# A helical minibinder against the exodeoxyribonuclease 7 small subunit

The starting design is a 76-residue minibinder that lays its second helix along a helical surface of the exodeoxyribonuclease 7 small subunit from Rhodothermales. All structures and outcomes here come from computational prediction, and none has been measured in an experiment.

Target: MDYTPIPSDDHLSFEAALTRLQEIVQHLEDDRLDLEASILAYEEGLKLARYCLEQLRTAELRIQQLSLDGEGNPESPD

Starting design: SMTTDEALEELAEQLEEVEEAIEEAIERGESLQRIARLMMSLVLYQARRAILELKREVEELAEEAEEENGEEEENN

At one end of the interface, binder R34 and R37 form salt bridges with D31 in a target loop, and binder S41 hydrogen-bonds to target E29. In the middle, binder M40, V43 and L44 gather around target Y42, while binder I51 sits among target F14, A49, C52 and L53. Farther along, binder L54 and K55 meet target L56, and the helix runs on past target E60 and I63.

Each variant is made from, and compared with, the best design so far, the incumbent. Mutations always refer to the binder.

## The acidic loop and the central face

S41D is predicted to destabilize the complex severely. The serine hydrogen-bonded to target E29, whereas the variant has no reliable bound arrangement. Aspartate would put one carboxylate beside another, so repulsion is the likely cause.

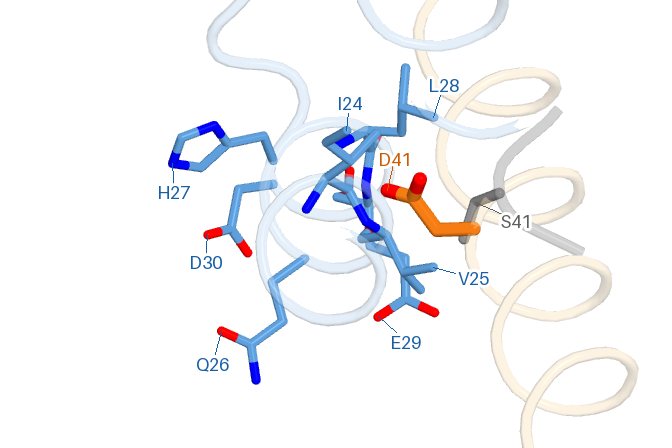
S41D laid onto the earlier pose near target L28, E29 and D30, with the old side chain gray, the new one orange and target residues blue. Each close-up shows one of several predicted models, with close polar atoms joined by dashes; some don't hold up in repeat predictions, and the text doesn't count them.

R37H/L52N/L54V is also predicted to be destabilizing, though less so. H37 hydrogen-bonds to target D31 and S38 but loses arginine's salt bridge and its bond to the target L33 backbone. N52 only grazes target L18, as leucine did, and V54 still meets target L56. Binder T4 gains contacts with target R57 and E60, but the net loss cannot be assigned to one mutation.

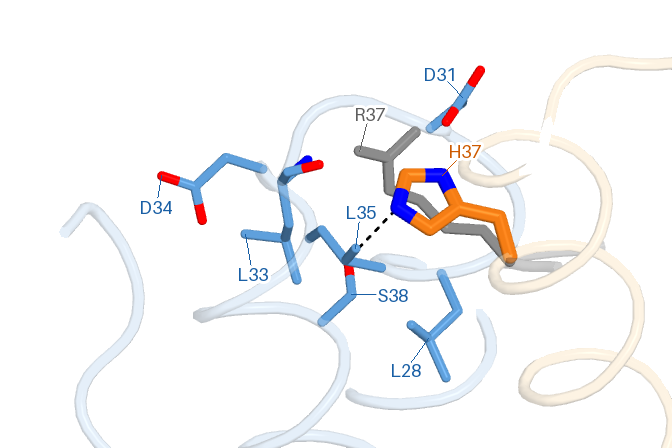
R37H beside target D31, L33 and S38.

With M40K/R48H/L54F, the predicted complex is far less stable. The model cannot place this variant with confidence. Previously M40 lay against target S38 and Y42, R48 against target L21 and Q22, and L54 against target L56. Burying a lysine charge or accommodating a bulky phenylalanine could be costly, but these effects are not separated.

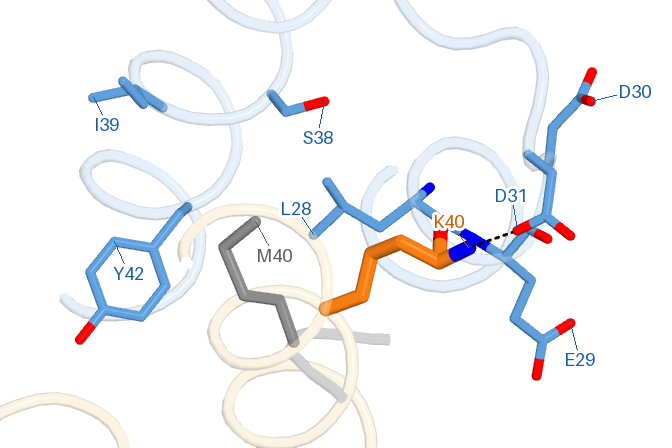
M40K with target L28, S38, I39 and Y42.

I51V alone is predicted to destabilize the complex. Valine keeps isoleucine's partners, target F14, A49, C52 and L53, and adds target L18, while binder L61 picks up target I63. These contacts do not explain the loss, and the starting design remains the incumbent.

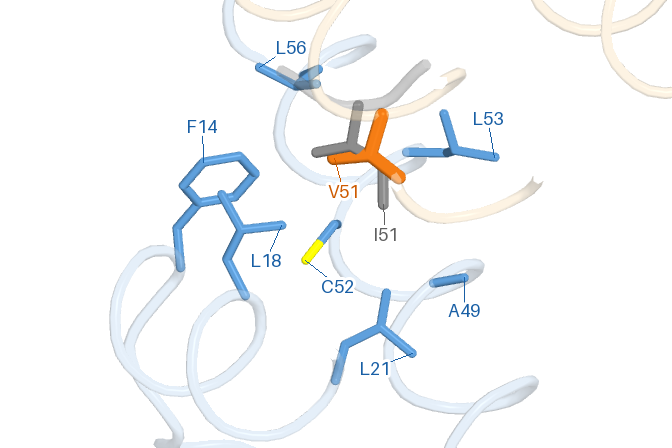
I51V among target F14, L18, A49, C52 and L53.

## The two ends of the binding helix

Q33E is predicted to stabilize the complex greatly and becomes the incumbent. Glutamine only brushed target L35, whereas glutamate rests against it, presumably through its methylene groups. That is a small local change for so large a gain. In this model binder M40 also reaches target L28 and I39, and binder L44 reaches target V25, so the whole helix may be better seated.

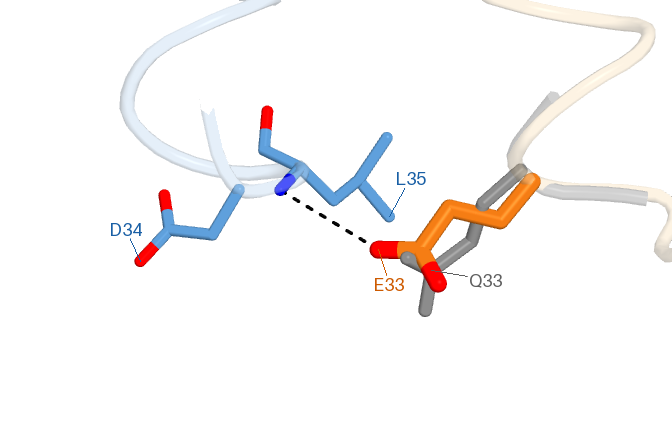
Q33E next to target D34 and L35.

A large predicted destabilization follows from Y45F/A62P/A65S. Tyrosine lay against target V25 and E29 and hydrogen-bonded to the latter, but phenylalanine, lacking the hydroxyl, keeps only V25. Positions 62 and 65 lose their light touch on target I63, and binder V58 leaves target L56. Proline tends to disrupt helices, so the damage could come from either region.

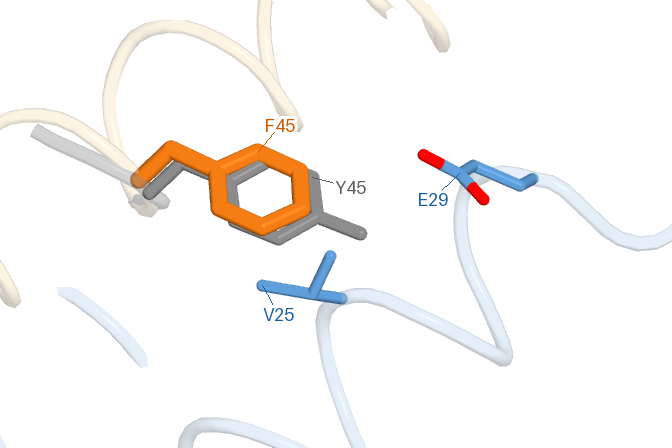
Y45F beside target V25 and E29.

## The hydrophobic core

I51V, now on the Q33E background, is predicted to destabilize the complex sharply. Valine retains target F14, L18, C52 and L53 but no longer reaches target A49. Farther away, binder L44 and Y45 both lose target V25, and Y45 loses its hydrogen bond to target E29. In this background, removing a single methylene seems to alter how the helix lies.

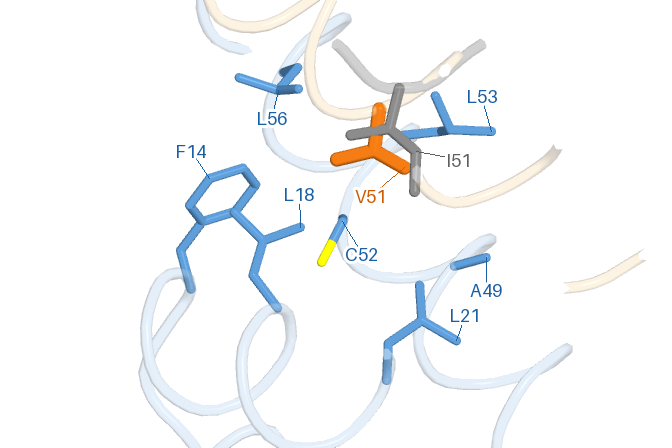
I51V with target F14, L18, A49, C52 and L53.

For R37E/M40Q/I51L, the prediction is a much less stable complex. No dependable binding geometry emerges. R37E puts an acid where arginine paired with target D31, M40Q adds a polar amide among target L28, I39 and Y42, and I51L changes the branching within the target pocket around F14 and L53. Any of these could contribute.

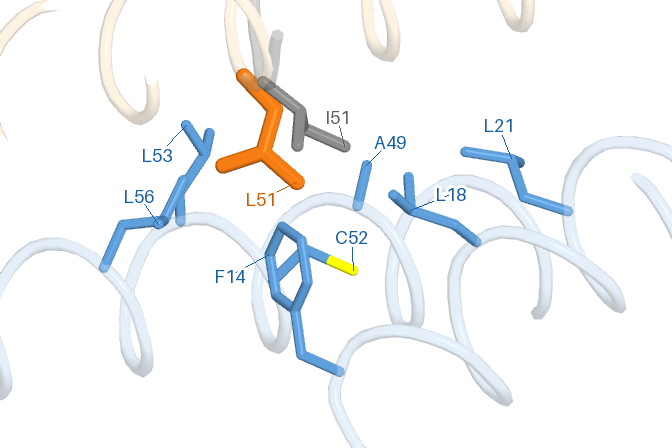
I51L laid onto the earlier pose, among target F14, A49, C52 and L53.

L44A by itself is predicted to cause a major loss of stability. Leucine filled the space between target L21, V25, Y42, G45 and L46, and with alanine the binder has no convincing placement. Because target G45 has no side chain, it probably leaves a hollow that leucine can fill and a methyl group cannot.

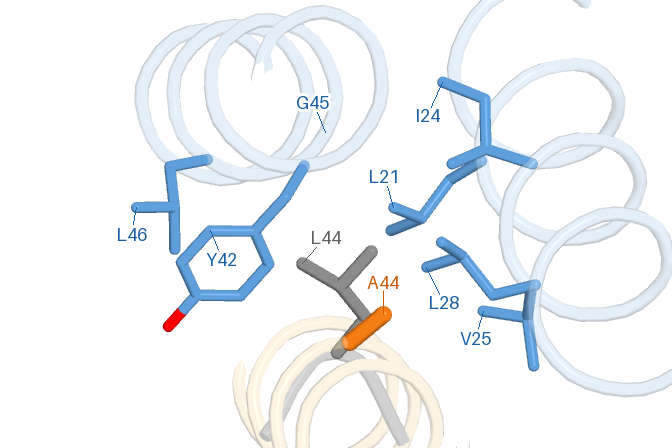
L44A laid onto the earlier pose, facing target L21, V25, Y42, G45 and L46.

R34Q/I51K/L54V is likewise predicted to destabilize the complex heavily. Its bound position is too uncertain to give contacts. In the incumbent, R34 only skims target D31, L54 meets target L56, and I51 occupies the nonpolar pocket. A lysine charge in that pocket is the most plausible culprit, although it is not tested alone.

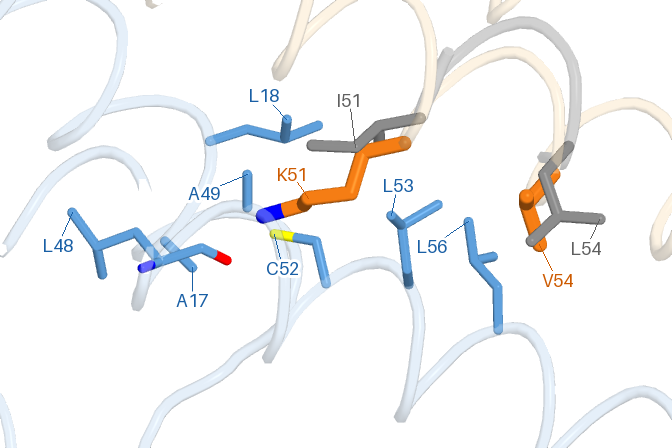
I51K and L54V laid onto the earlier pose, near target L18, A49, C52, L53 and L56.

## The edges of the core

K55R is predicted to make the complex far less stable. Arginine keeps lysine's contacts with target F14 and L56 and adds a salt bridge to target E15, while binder A62 gains target I63. However, binder L44 loses target V25 and binder Y45 loses target E29. The new ion pair may come at the price of poorer seating in the middle.

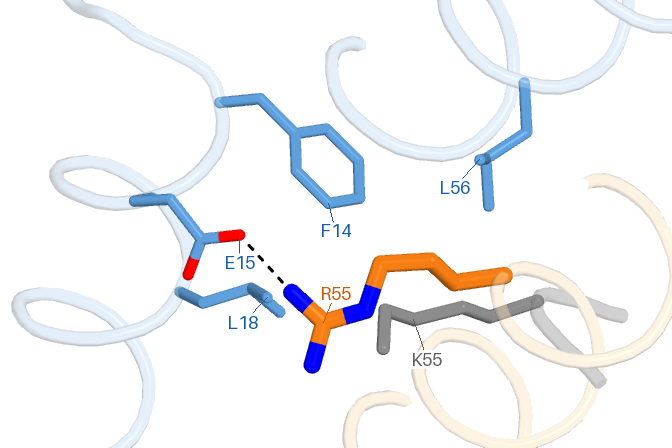
K55R near target F14, E15 and L56.

Reversing a charge with E33R is predicted to destabilize the complex substantially. Arginine scarcely reaches target L35, where glutamate made firm contact. Binder S41, K55 and A62 gain contacts with target E29, E15 and I63, respectively, but binder L44 and Y45 again let go of target V25, and Y45 loses its hydrogen bond. Like glutamine, arginine seems to seat this end less well than glutamate.

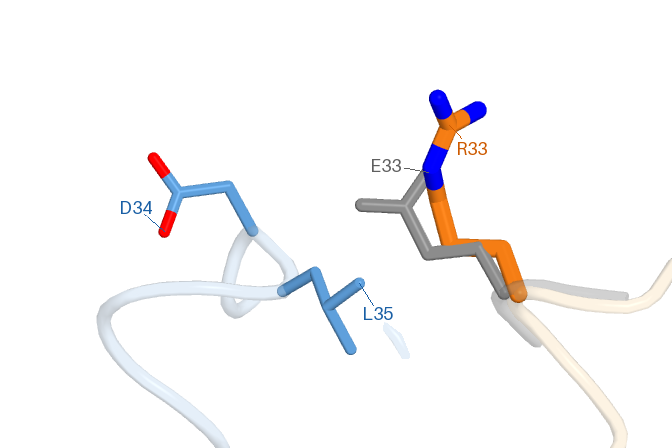
E33R beside target D34 and L35.

A47E is predicted to stabilize the complex, and it joins Q33E in the incumbent. Alanine was hardly in contact with target A49, whereas the longer glutamate lies against it. No salt bridge to the target appears, so the benefit plausibly comes from its aliphatic stem covering the edge of the core while the carboxylate stays solvated.

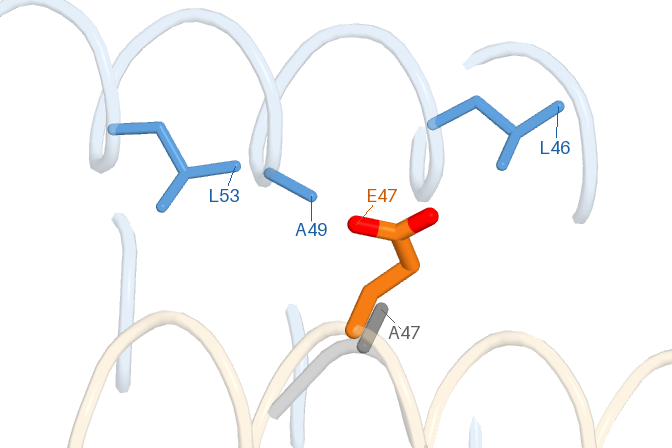
A47E next to target L46, A49 and L53.

R48N leaves predicted stability essentially unchanged and is not kept. Arginine lay along target L21 and Q22, while the shorter asparagine only brushes target L18 and Q22. Binder R34 also loses a hydrogen bond to the target E29 backbone. Neither that bond nor the arginine at 48 appears to contribute much.

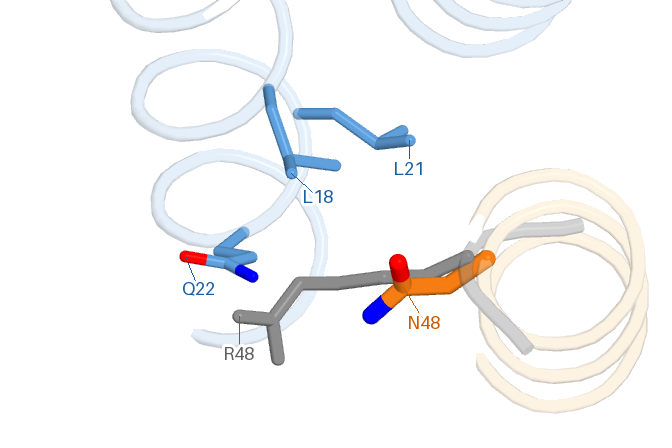
R48N near target L18, L21 and Q22.

## The pocket and the acidic flank

The combination R34S/I51V/V58I is predicted to destabilize the complex. S34 makes no lasting target contact, giving up arginine's bond to the E29 backbone. V51 holds target F14, C52 and L53 but loses L18 and A49. I58 meets target L56 and E60 just as valine did, and binder R37 gains a hydrogen bond to target S38. The loss resembles those of I51V alone, but the other mutations may share in it.

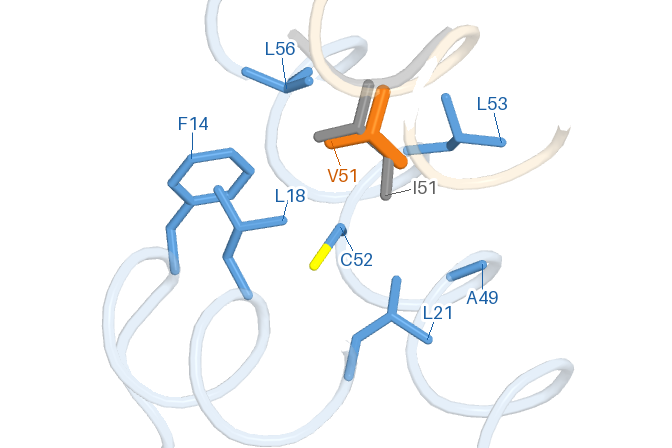
I51V among target F14, L18, A49, C52 and L53.

Y45K/R48I/I51V is predicted to stabilize the complex, and all three mutations enter the incumbent. K45 keeps tyrosine's contact with target V25 and replaces its hydrogen bond to target E29 with a salt bridge, while binder S41 also bonds to E29. I48 covers target L21 and Q22, as arginine did, with a wholly nonpolar side chain. V51 again loses target L18 and A49. Since I51V alone was unfavorable in earlier backgrounds, its companions may compensate for it or change what fits the pocket, but their separate contributions are unknown.

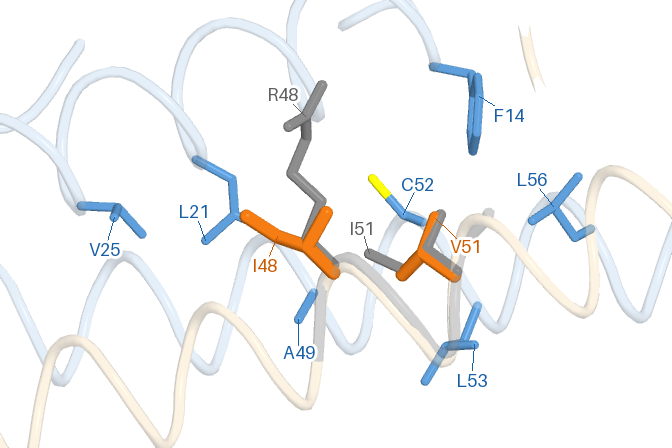
I51V and R48I with target F14, L21, V25, C52 and L53.

R37Q makes no appreciable difference to predicted stability, so arginine stays. Glutamine gives up the salt bridge to target D31 but keeps the hydrogen bond to the target L33 backbone and adds one to target S38. Binder R34 also gains a bond to the target L28 backbone. Neutral hydrogen bonding appears sufficient here.

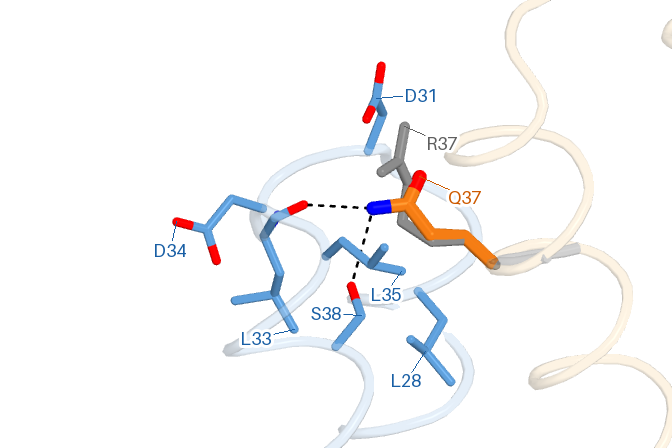
R37Q beside target D31, L33 and S38.

K45R is predicted neither to stabilize nor to destabilize the complex, and lysine is retained. Both side chains lie against target V25 and form a salt bridge with target E29, suggesting that either long, basic residue serves.

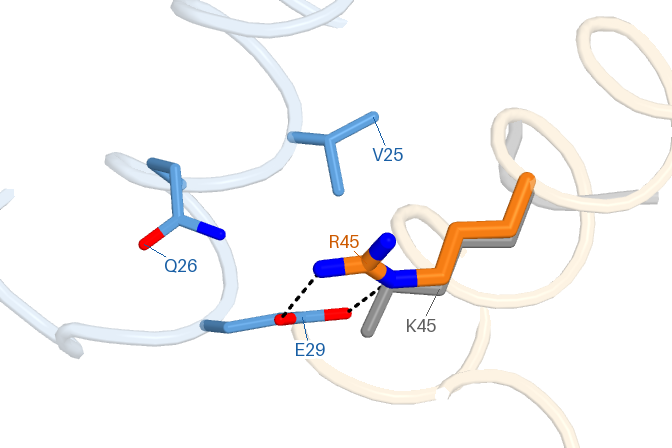
K45R with target V25, Q26 and E29.

## What this surface asks of a binder

The best design carries Q33E/Y45K/A47E/R48I/I51V. Its interface is modelled with confidence, and its complex is predicted to be much more stable than the starting one.

Final design: SMTTDEALEELAEQLEEVEEAIEEAIERGESLERIARLMMSLVLKQEIRAVLELKREVEELAEEAEEENGEEEENN

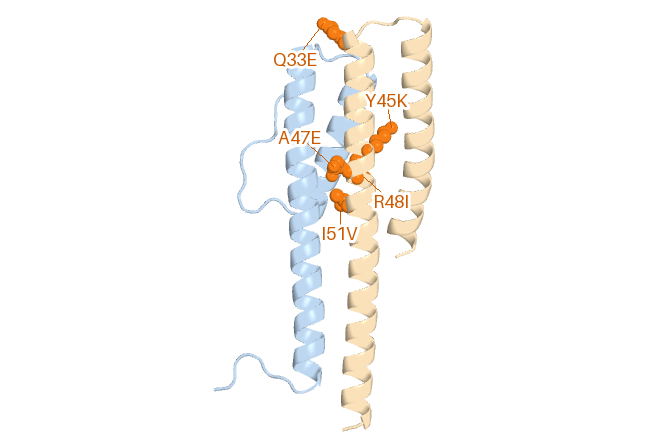
The final complex, with the target pale blue, the binder pale orange and side chains that differ from the start as orange spheres.

The predictions favor a helix with a continuous nonpolar face. Its best-supported anchor is binder L44, set among target L21, V25, Y42, G45 and L46. Binder M40 and V43 flank target Y42, I48 covers target L21, and L54, K55 and V58 continue over target L56, though most of these are not tested singly. Binder position 51 suits a branched hydrophobe against target F14, C52 and L53: isoleucine is preferred in direct comparisons, and valine succeeds only alongside K45 and I48.

At the edges, the predictions favor glutamate at binder positions 33 and 47, lying against target L35 and A49. Target E29 is well served by serine at binder position 41 and lysine or arginine at 45. Binder position 37 accepts arginine or glutamine, both of which hydrogen-bond to the target loop.

The predictions argue against aspartate at binder position 41, alanine at 44 and arginine at 33 or 55. Combinations that put polar or charged residues at 40 or 51, or proline at 62, also fare badly, with less certainty about the cause. An added salt bridge is no guarantee of a gain, particularly when the middle of the helix loses contact with target V25.